Scientist: The target is bacterial small ribosomal subunit protein bS16: MERIRLQRFGRCHQPFYAIVVANKKSKRDGKCIERLGYYNPFAAGSEKTINLNIERYQYWFEKGAQPSDKAKYLFKLAKKTLRTENESQ

The starting nanobody is: DVQLVESGGGLVQAGGSLGLSCAASGTIDSDYNAGWYRQAPGKQREMVATSLPVLGTGYADSAKGRFTISRDNAKNTVYLQMNSLKPEDTAVYYCNYRKIVGYYSSEEYWGQGTQVTVSS

Folding the sequences together gives this model.
């Protein structure tokens, strides 16, 4: 059974996250099936903050992949951020 | 229009404890990323502790096990409890609030800082 979860990267106390699809039994930082996006909570100025392929996330979710609570949070954040950006245009 | 006000700094002896608070004045959502930073004279500002909604807390190695970040979302206030203080902890402490507002943009606020002095 596949999972949608976060992989934590970055230095010490400044984490950077990838949002990935992985097999339930895969090593935490090992192979992943697909990388869906990323989150940089410490992005400054015009640096990229969050980027998530909403369509690929939904595809895997509909195929039965189980998102972690953290992945669900970032999915909602990405959707909210996209809506806000579209309204600004 | 948001202003951050730190309080709780002061002089304390080595081995002592001090609690800092950072209150946001004005309207701010409870889903912001919060952090405490410090800057000693002649040194670069460094991150000490962070609190990320849902994702959890993080600490610099120099603070881990001694400092605890917490937040009260109802009061828009972030706290830093500092225990087992050392002279090396002497610095101006700043709070930082950061909110993601777009794929390439964030709102960032800094306080004016509060002085912490740890005597030997």
């Amino acid at each position: 059974m596949e999972r949608i979860r976060l992989q934590r990267f970055g230095r010490c106390h400044q984490p950077f996250y990838a949002i990935v699809v992985a097999n339930k039994k895969s090593k935490r930082d090992g192979k992943c099936i697909e990388r869906l996006g990323y989150y940089n909570p410490f992005a400054a100025g015009s640096e990229k903050t969050i980027n998530l392929n909403i369509e690929r996330y939904q595809y895997w979710f509909e195929k039965g992949a189980q998102p972690s609570d953290k992945a669900k949070y970032l999915f909602k954040l990405a959707k909210k951020t996209l809506r806000t950006e579209n309204e600004s245009q | 229009d948001v202003q951050l006000v730190e309080s709780g700094g002061g002089l304390v002896q080595a081995g002592g404890s001090l609690g800092l608070s950072c209150a946001a004045s004005g309207t701010i959502d409870s889903d912001y990323n919060a952090g405490w930073y410090r800057q000693a004279p002649g040194k670069q500002r460094e991150m000490v502790a962070t609190s990320l909604p849902v994702l959890g807390t993080g600490y610099a190695d120099s603070a881990k096990g001694r400092f605890t970040i917490s937040r009260d979302n109802a009061k828009n206030t972030v706290y830093l409890q500092m225990n087992s203080l050392k002279p090396e902890d002497t610095a101006v402490y700043y709070c930082n609030y950061r909110k993601i507002v777009g794929y390439y943009s964030s709102e960032e606020y800094w306080g004016q800082g509060t002085q912490v002095t740890v005597s030997s």

All effects on binding here are estimated from modeled structures, and none has been tested experimentally.

Numbering sequentially along each chain, what happens with binder mutations V54F, Y103M, Y104D and S106K? V54 touches target K70 and Y73, Y104 touches K48, and S106 hydrogen-bonds to A43's backbone. Y103 rests on I50 and T81, its backbone bonding to T49 and E85.

Colleague: Computed binding goes down sharply. No reliable pose emerges, and no single mutation can be blamed.

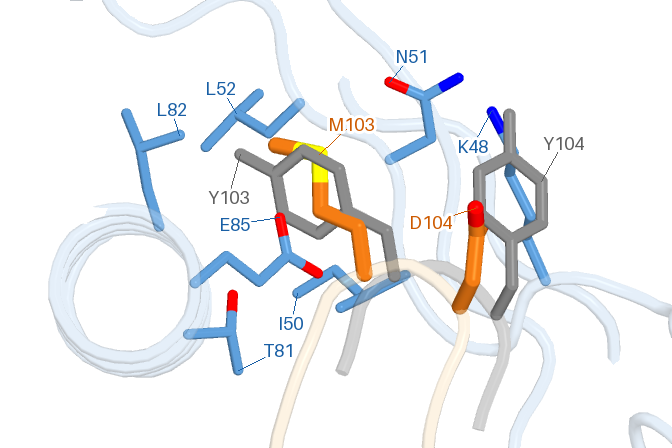
Y103M and Y104D near target K48, I50, T81 and E85, with old side chains gray, new ones orange and target residues blue. The close-ups each come from a single predicted structure, whose polar contacts are dashed; a bond that most other predictions lack is treated as absent in the text.

Scientist: What about G102A, Y103E and S106G, all in CDR3? G102's backbone bonds to target T49.

Colleague: This design is predicted to bind much worse, with no settled pose. Glutamate might be repelled by target E85, but that isn't isolated.

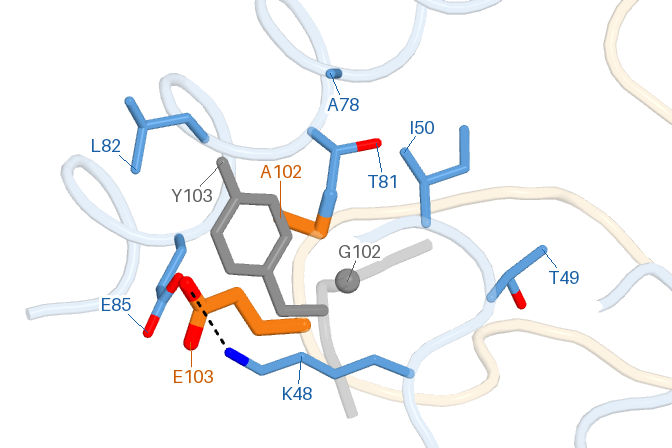
Y103E and G102A near target T49, T81 and E85.

Scientist: And L52R, L55F, R98W and Y104M? In CDR2, L52 touches target P41, and L55 touches Y17, Y39 and K70. R98, in CDR3, lies against F42.

Colleague: Computed binding drops a long way, and the nanobody's placement is uncertain. Added bulk or charge could disrupt this largely nonpolar patch.

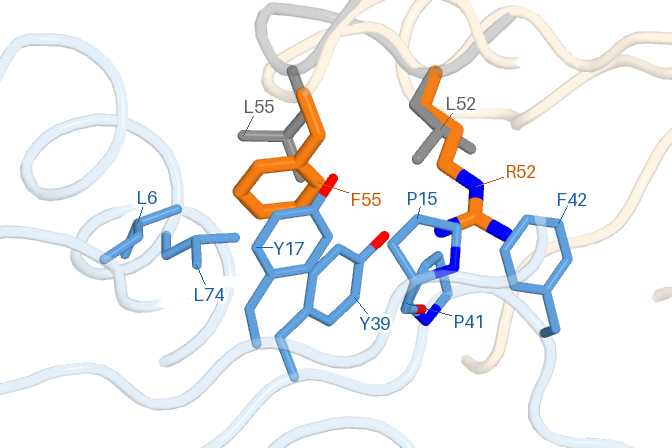
L55F and L52R, overlaid on the earlier pose, near target Y17, Y39 and P41.

Scientist: Suppose we combine N33S, L52M, L55D and Y103F. N33, in CDR1, hydrogen-bonds to target Y39 and P41's backbone.

Colleague: The prediction is far worse binding, without a dependable pose. Serine may be too short for those bonds, and aspartate may suit the aromatic surroundings poorly.

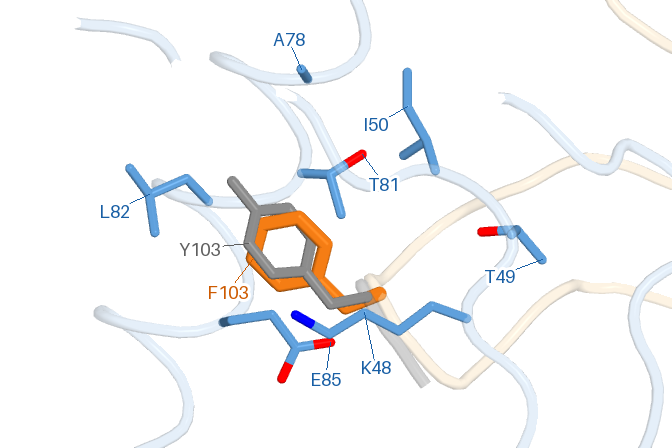
Y103F near target I50, T81 and L82.

Scientist: What does G102R do alone, at the glycine bonded to target T49?

Colleague: Computed binding stays about level, so we keep the starting template. Arginine forms a salt bridge with target E85, but the T49 bond goes. So do N33's bond to P41 and framework residue M47's contacts with target Q14 and F42. Gains and losses seem to cancel.

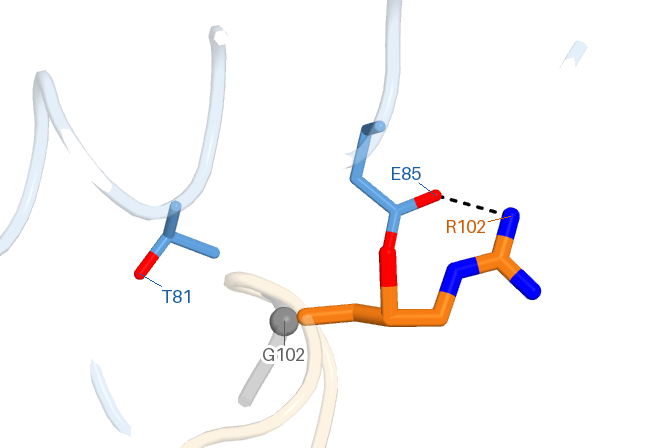
G102R beside target T81 and E85.

Scientist: How about N33V, L52Y and L55D, at the three positions facing target Y39 and P41?

Colleague: It is predicted to bind far worse, and no trustworthy pose appears. Valine's side chain cannot make asparagine's hydrogen bonds, though either companion could also be responsible.

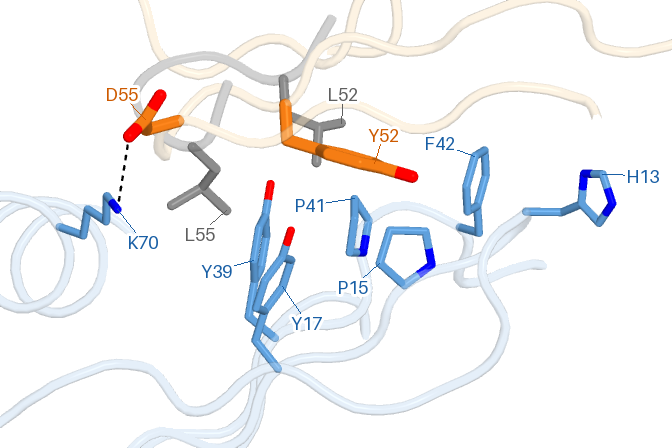
L52Y and L55D near target Y17, Y39, P41 and K70.

Scientist: P53 in CDR2 sits against target Y73. What happens with P53W?

Colleague: Computed binding falls steeply, leaving no clear pose. Proline restricts the backbone, so it may hold CDR2 in shape for its neighbors.

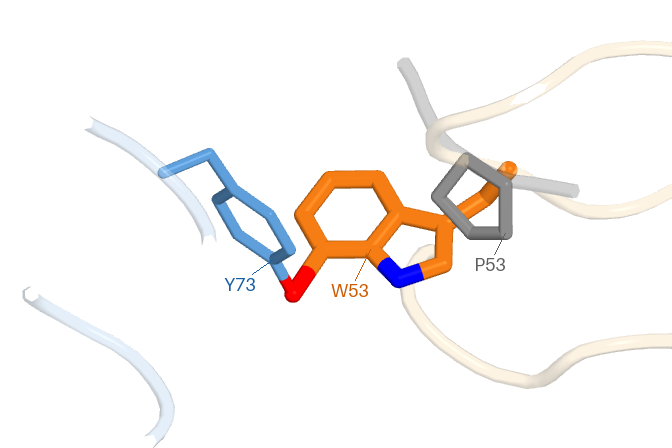
P53W beside target Y73.

Scientist: And Y103G, removing the ring that rests on target I50 and T81?

Colleague: That is predicted to bind worse, with the pose in doubt. Glycine offers no side-chain contact and may loosen the backbone that pairs with target T49.

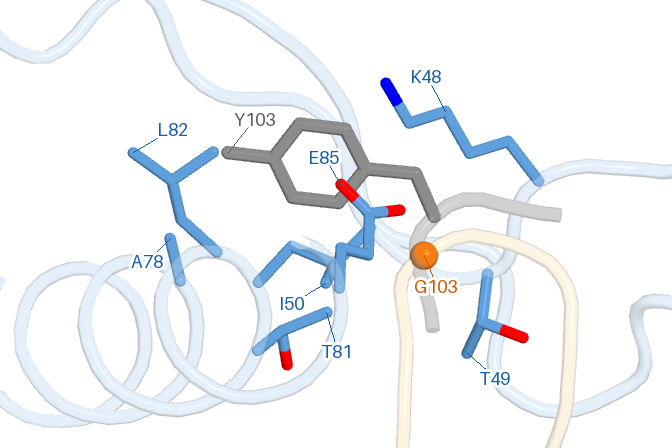
Y103G near target T49, I50 and T81.

Scientist: What if P53M puts a flexible side chain against target Y73?

Colleague: Computed binding goes down heavily, again without a convincing pose. Two quite different replacements do badly, which suggests proline's rigidity matters.

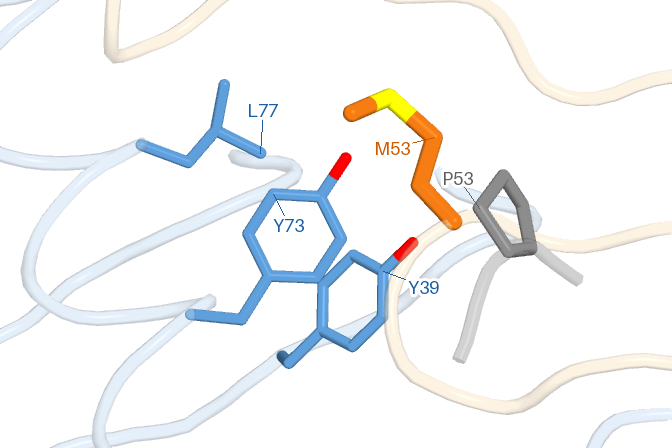
P53M near target Y39, Y73 and L77.

Scientist: T50, in CDR2, touches target F42. How does T50F fare?

Colleague: Computed binding goes up, and this becomes the template. F50 contacts both target P15 and F42, probably covering nonpolar surface that threonine cannot reach. Nearby, N33 gains contact with target F42, L52 with Y17, and L55 with L6, although M47 loses H13 and Q14.

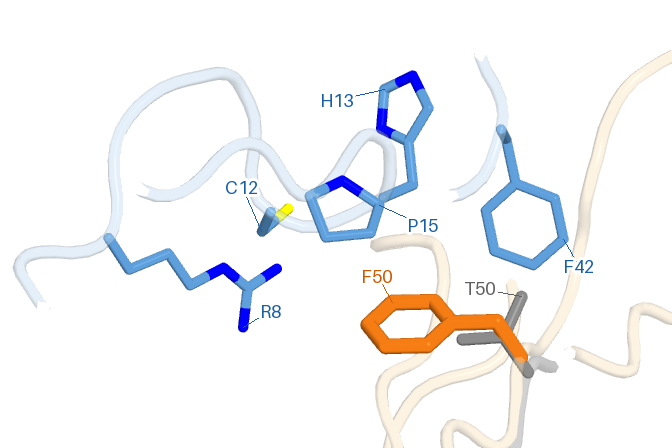
T50F near target R8, P15 and F42.

Scientist: On that template, what about D29G, F50W and Y103N? D29 has no lasting target contact, F50 meets P15 and F42, and Y103 now leans on T81 and L82.

Colleague: The design is predicted to bind better, so all three carry forward. W50's larger ring adds target R8 and Q14. N103 keeps the backbone bonds and hydrogen-bonds to T81, while G29 stays out of contact. Either new interaction could explain the gain.

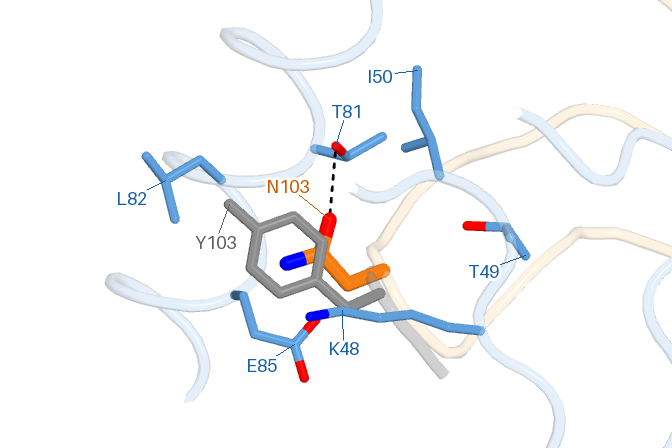
Y103N near target T49, T81 and E85.

Scientist: Then W50Q, L55V, R98L and N103W? Besides the W50 and N103 contacts you describe, L55 touches target L6, Y17, Y39 and K70, and R98 lies on F42, bonding to the backbones of F42 and A43.

Colleague: Computed binding goes down greatly, with no credible pose. Losing the ring at 50 is a plausible cause, but the four mutations can't be separated.

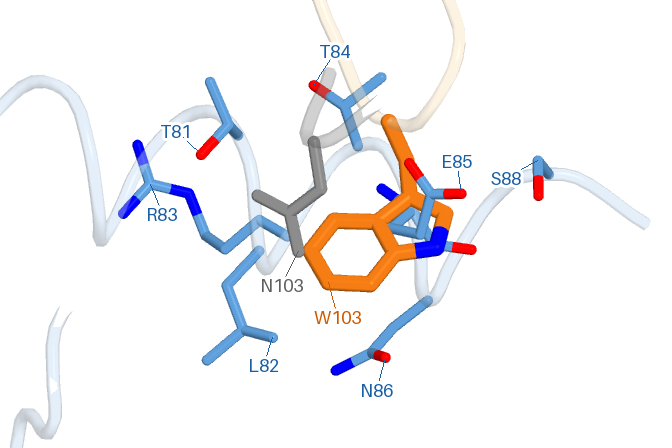
N103W, overlaid on the earlier pose, near target T81, L82 and E85.

Scientist: What about P53M, V54M and R98I? P53 now only grazes target Y73, V54 touches K70 and Y73, and R98 holds F42 and A43.

Colleague: Much worse binding is predicted. Both methionines touch target Y73, but position 54 loses K70. I98 keeps F42 without the hydrogen bonds, and W50 and Y104 lose Q14 and E47, respectively. Since P53M did badly alone, it may contribute here.

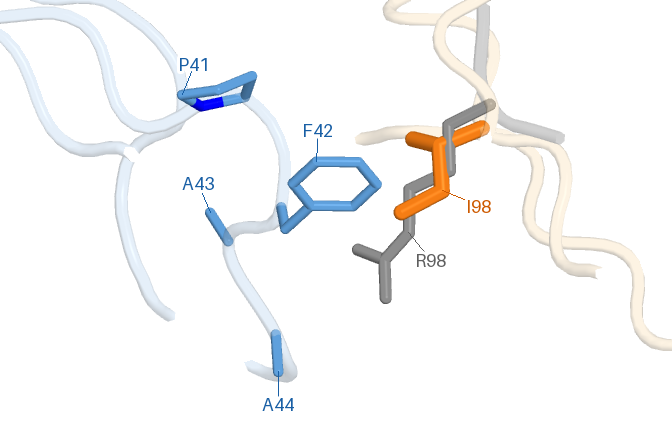
R98I near target F42 and A43.

Scientist: I100, in CDR3, nestles against target Y39, T49 and L77. What does I100G do?

Colleague: Computed binding goes down. Glycine makes no lasting contact, and N103 loses its bond to T81 and one to T49. A new bond from binder D31 to target Y73 doesn't compensate. Isoleucine probably fills a hydrophobic gap and steadies the loop.

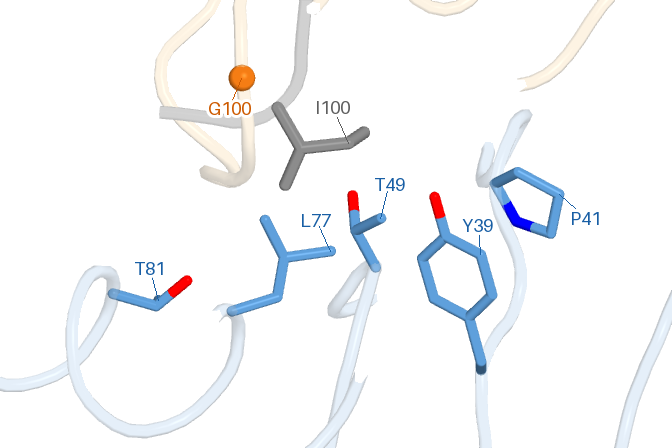
I100G near target Y39, T49 and L77.

Scientist: And Y59E, where the CDR2 tyrosine just brushes target R11?

Colleague: Predicted binding is essentially unchanged, and the template stays. Glutamate forms no stable salt bridge with R11 or any other lasting contact, so this position seems peripheral.

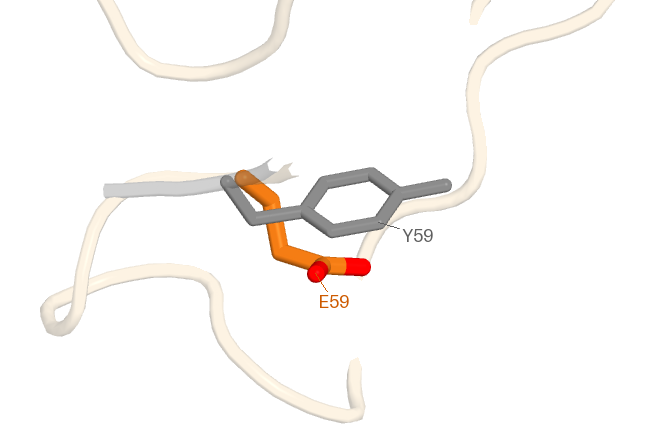
Y59E, with no target residue close enough to draw.

Scientist: How do N33Y, L52D and I100V fare together? N33 bonds to target Y39 and P41, L52 now touches P15, Y17, P41 and F42, and I100 meets Y39, T49 and L77.

Colleague: They send computed binding far down, with no well-defined pose. Burying aspartate among those rings would be costly, though tyrosine at 33 might also crowd the site.

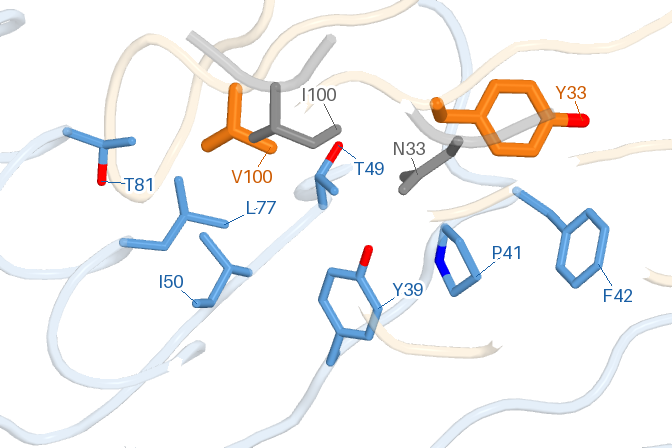
I100V and N33Y near target Y39, P41, T49 and L77.

Scientist: What about N33L, A34L and P53K? N33 has its two hydrogen bonds, while A34 and P53 lightly touch target F42 and Y73, respectively.

Colleague: This design is predicted to bind much worse and cannot be placed reliably. Losing the proline fits the earlier pattern, and leucine lacks asparagine's amide, but neither effect is isolated.

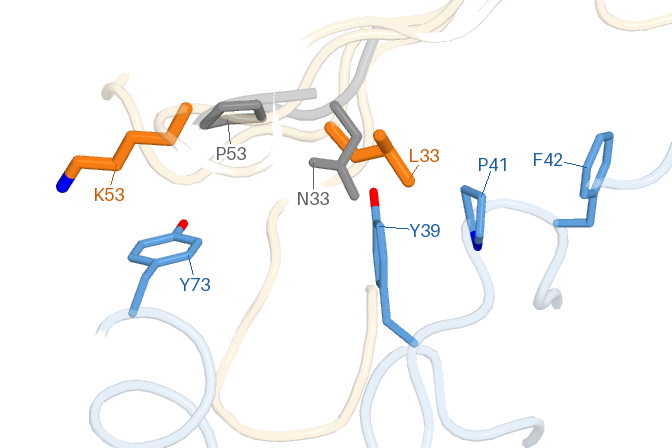
N33L and P53K near target Y39, P41 and Y73.

Scientist: And G29D, L55I, R98L and N103V? G29 is out of contact, and L55 touches target L6, Y17, Y39 and K70. R98 bonds to F42 and A43, and N103 to T49, T81 and E85.

Colleague: Computed binding goes up, making this the new template. I55 trades target Y39 for Y73 and L74, and adds a backbone bond to K70. L98 keeps F42 without arginine's hydrogen bonds. V103 retains the T49 pairing and rests against K48, T81 and E85. The restored D29 makes no lasting contact. Closer nonpolar packing may explain the gain, though no mutation earns individual credit.

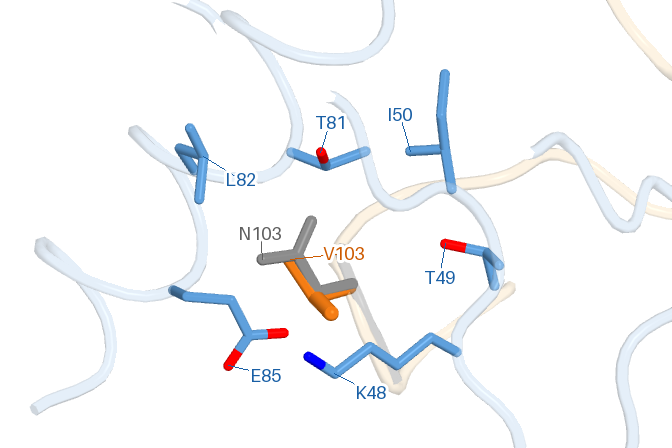
N103V near target K48, T49, T81 and E85.

Scientist: Which design is best overall?

Colleague: That one, carrying T50W, L55I, R98L and Y103V. It is predicted to bind far better than the start, with moderate confidence in the modeled interface.

Its sequence is: DVQLVESGGGLVQAGGSLGLSCAASGTIDSDYNAGWYRQAPGKQREMVAWSLPVIGTGYADSAKGRFTISRDNAKNTVYLQMNSLKPEDTAVYYCNYLKIVGVYSSEEYWGQGTQVTVSS

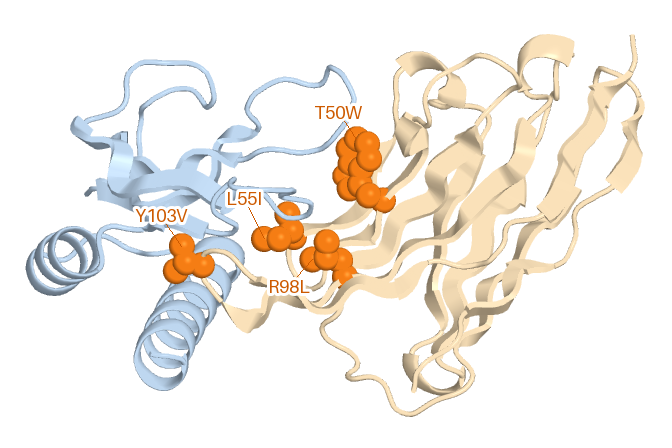
The whole final complex, with the target pale blue, the binder pale orange and side chains that differ from the start as orange spheres.

Scientist: So what does this target want from a binder?

Colleague: The predictions favor nonpolar coverage of target P15, Y17, Y39, P41 and F42. An aromatic ring at binder position 50 has the clearest support, since T50F helps alone. Around it, the best design has aliphatic side chains at 52, 54, 55 and 98, with V54 and I55 reaching target K70 and Y73. I100 covers target Y39 and L77, while the backbone at 102 and 103 bonds to T49. Tyrosine, asparagine and valine can all maintain that pairing at 103.

The predictions also favor keeping proline at 53 and avoiding glycine at 100 or 103. Replacing N33 or L52, or putting aspartate at 55, accompanies large computed losses, though only in combinations. Adding charge at the edges, at 59 or 102, brings no predicted benefit.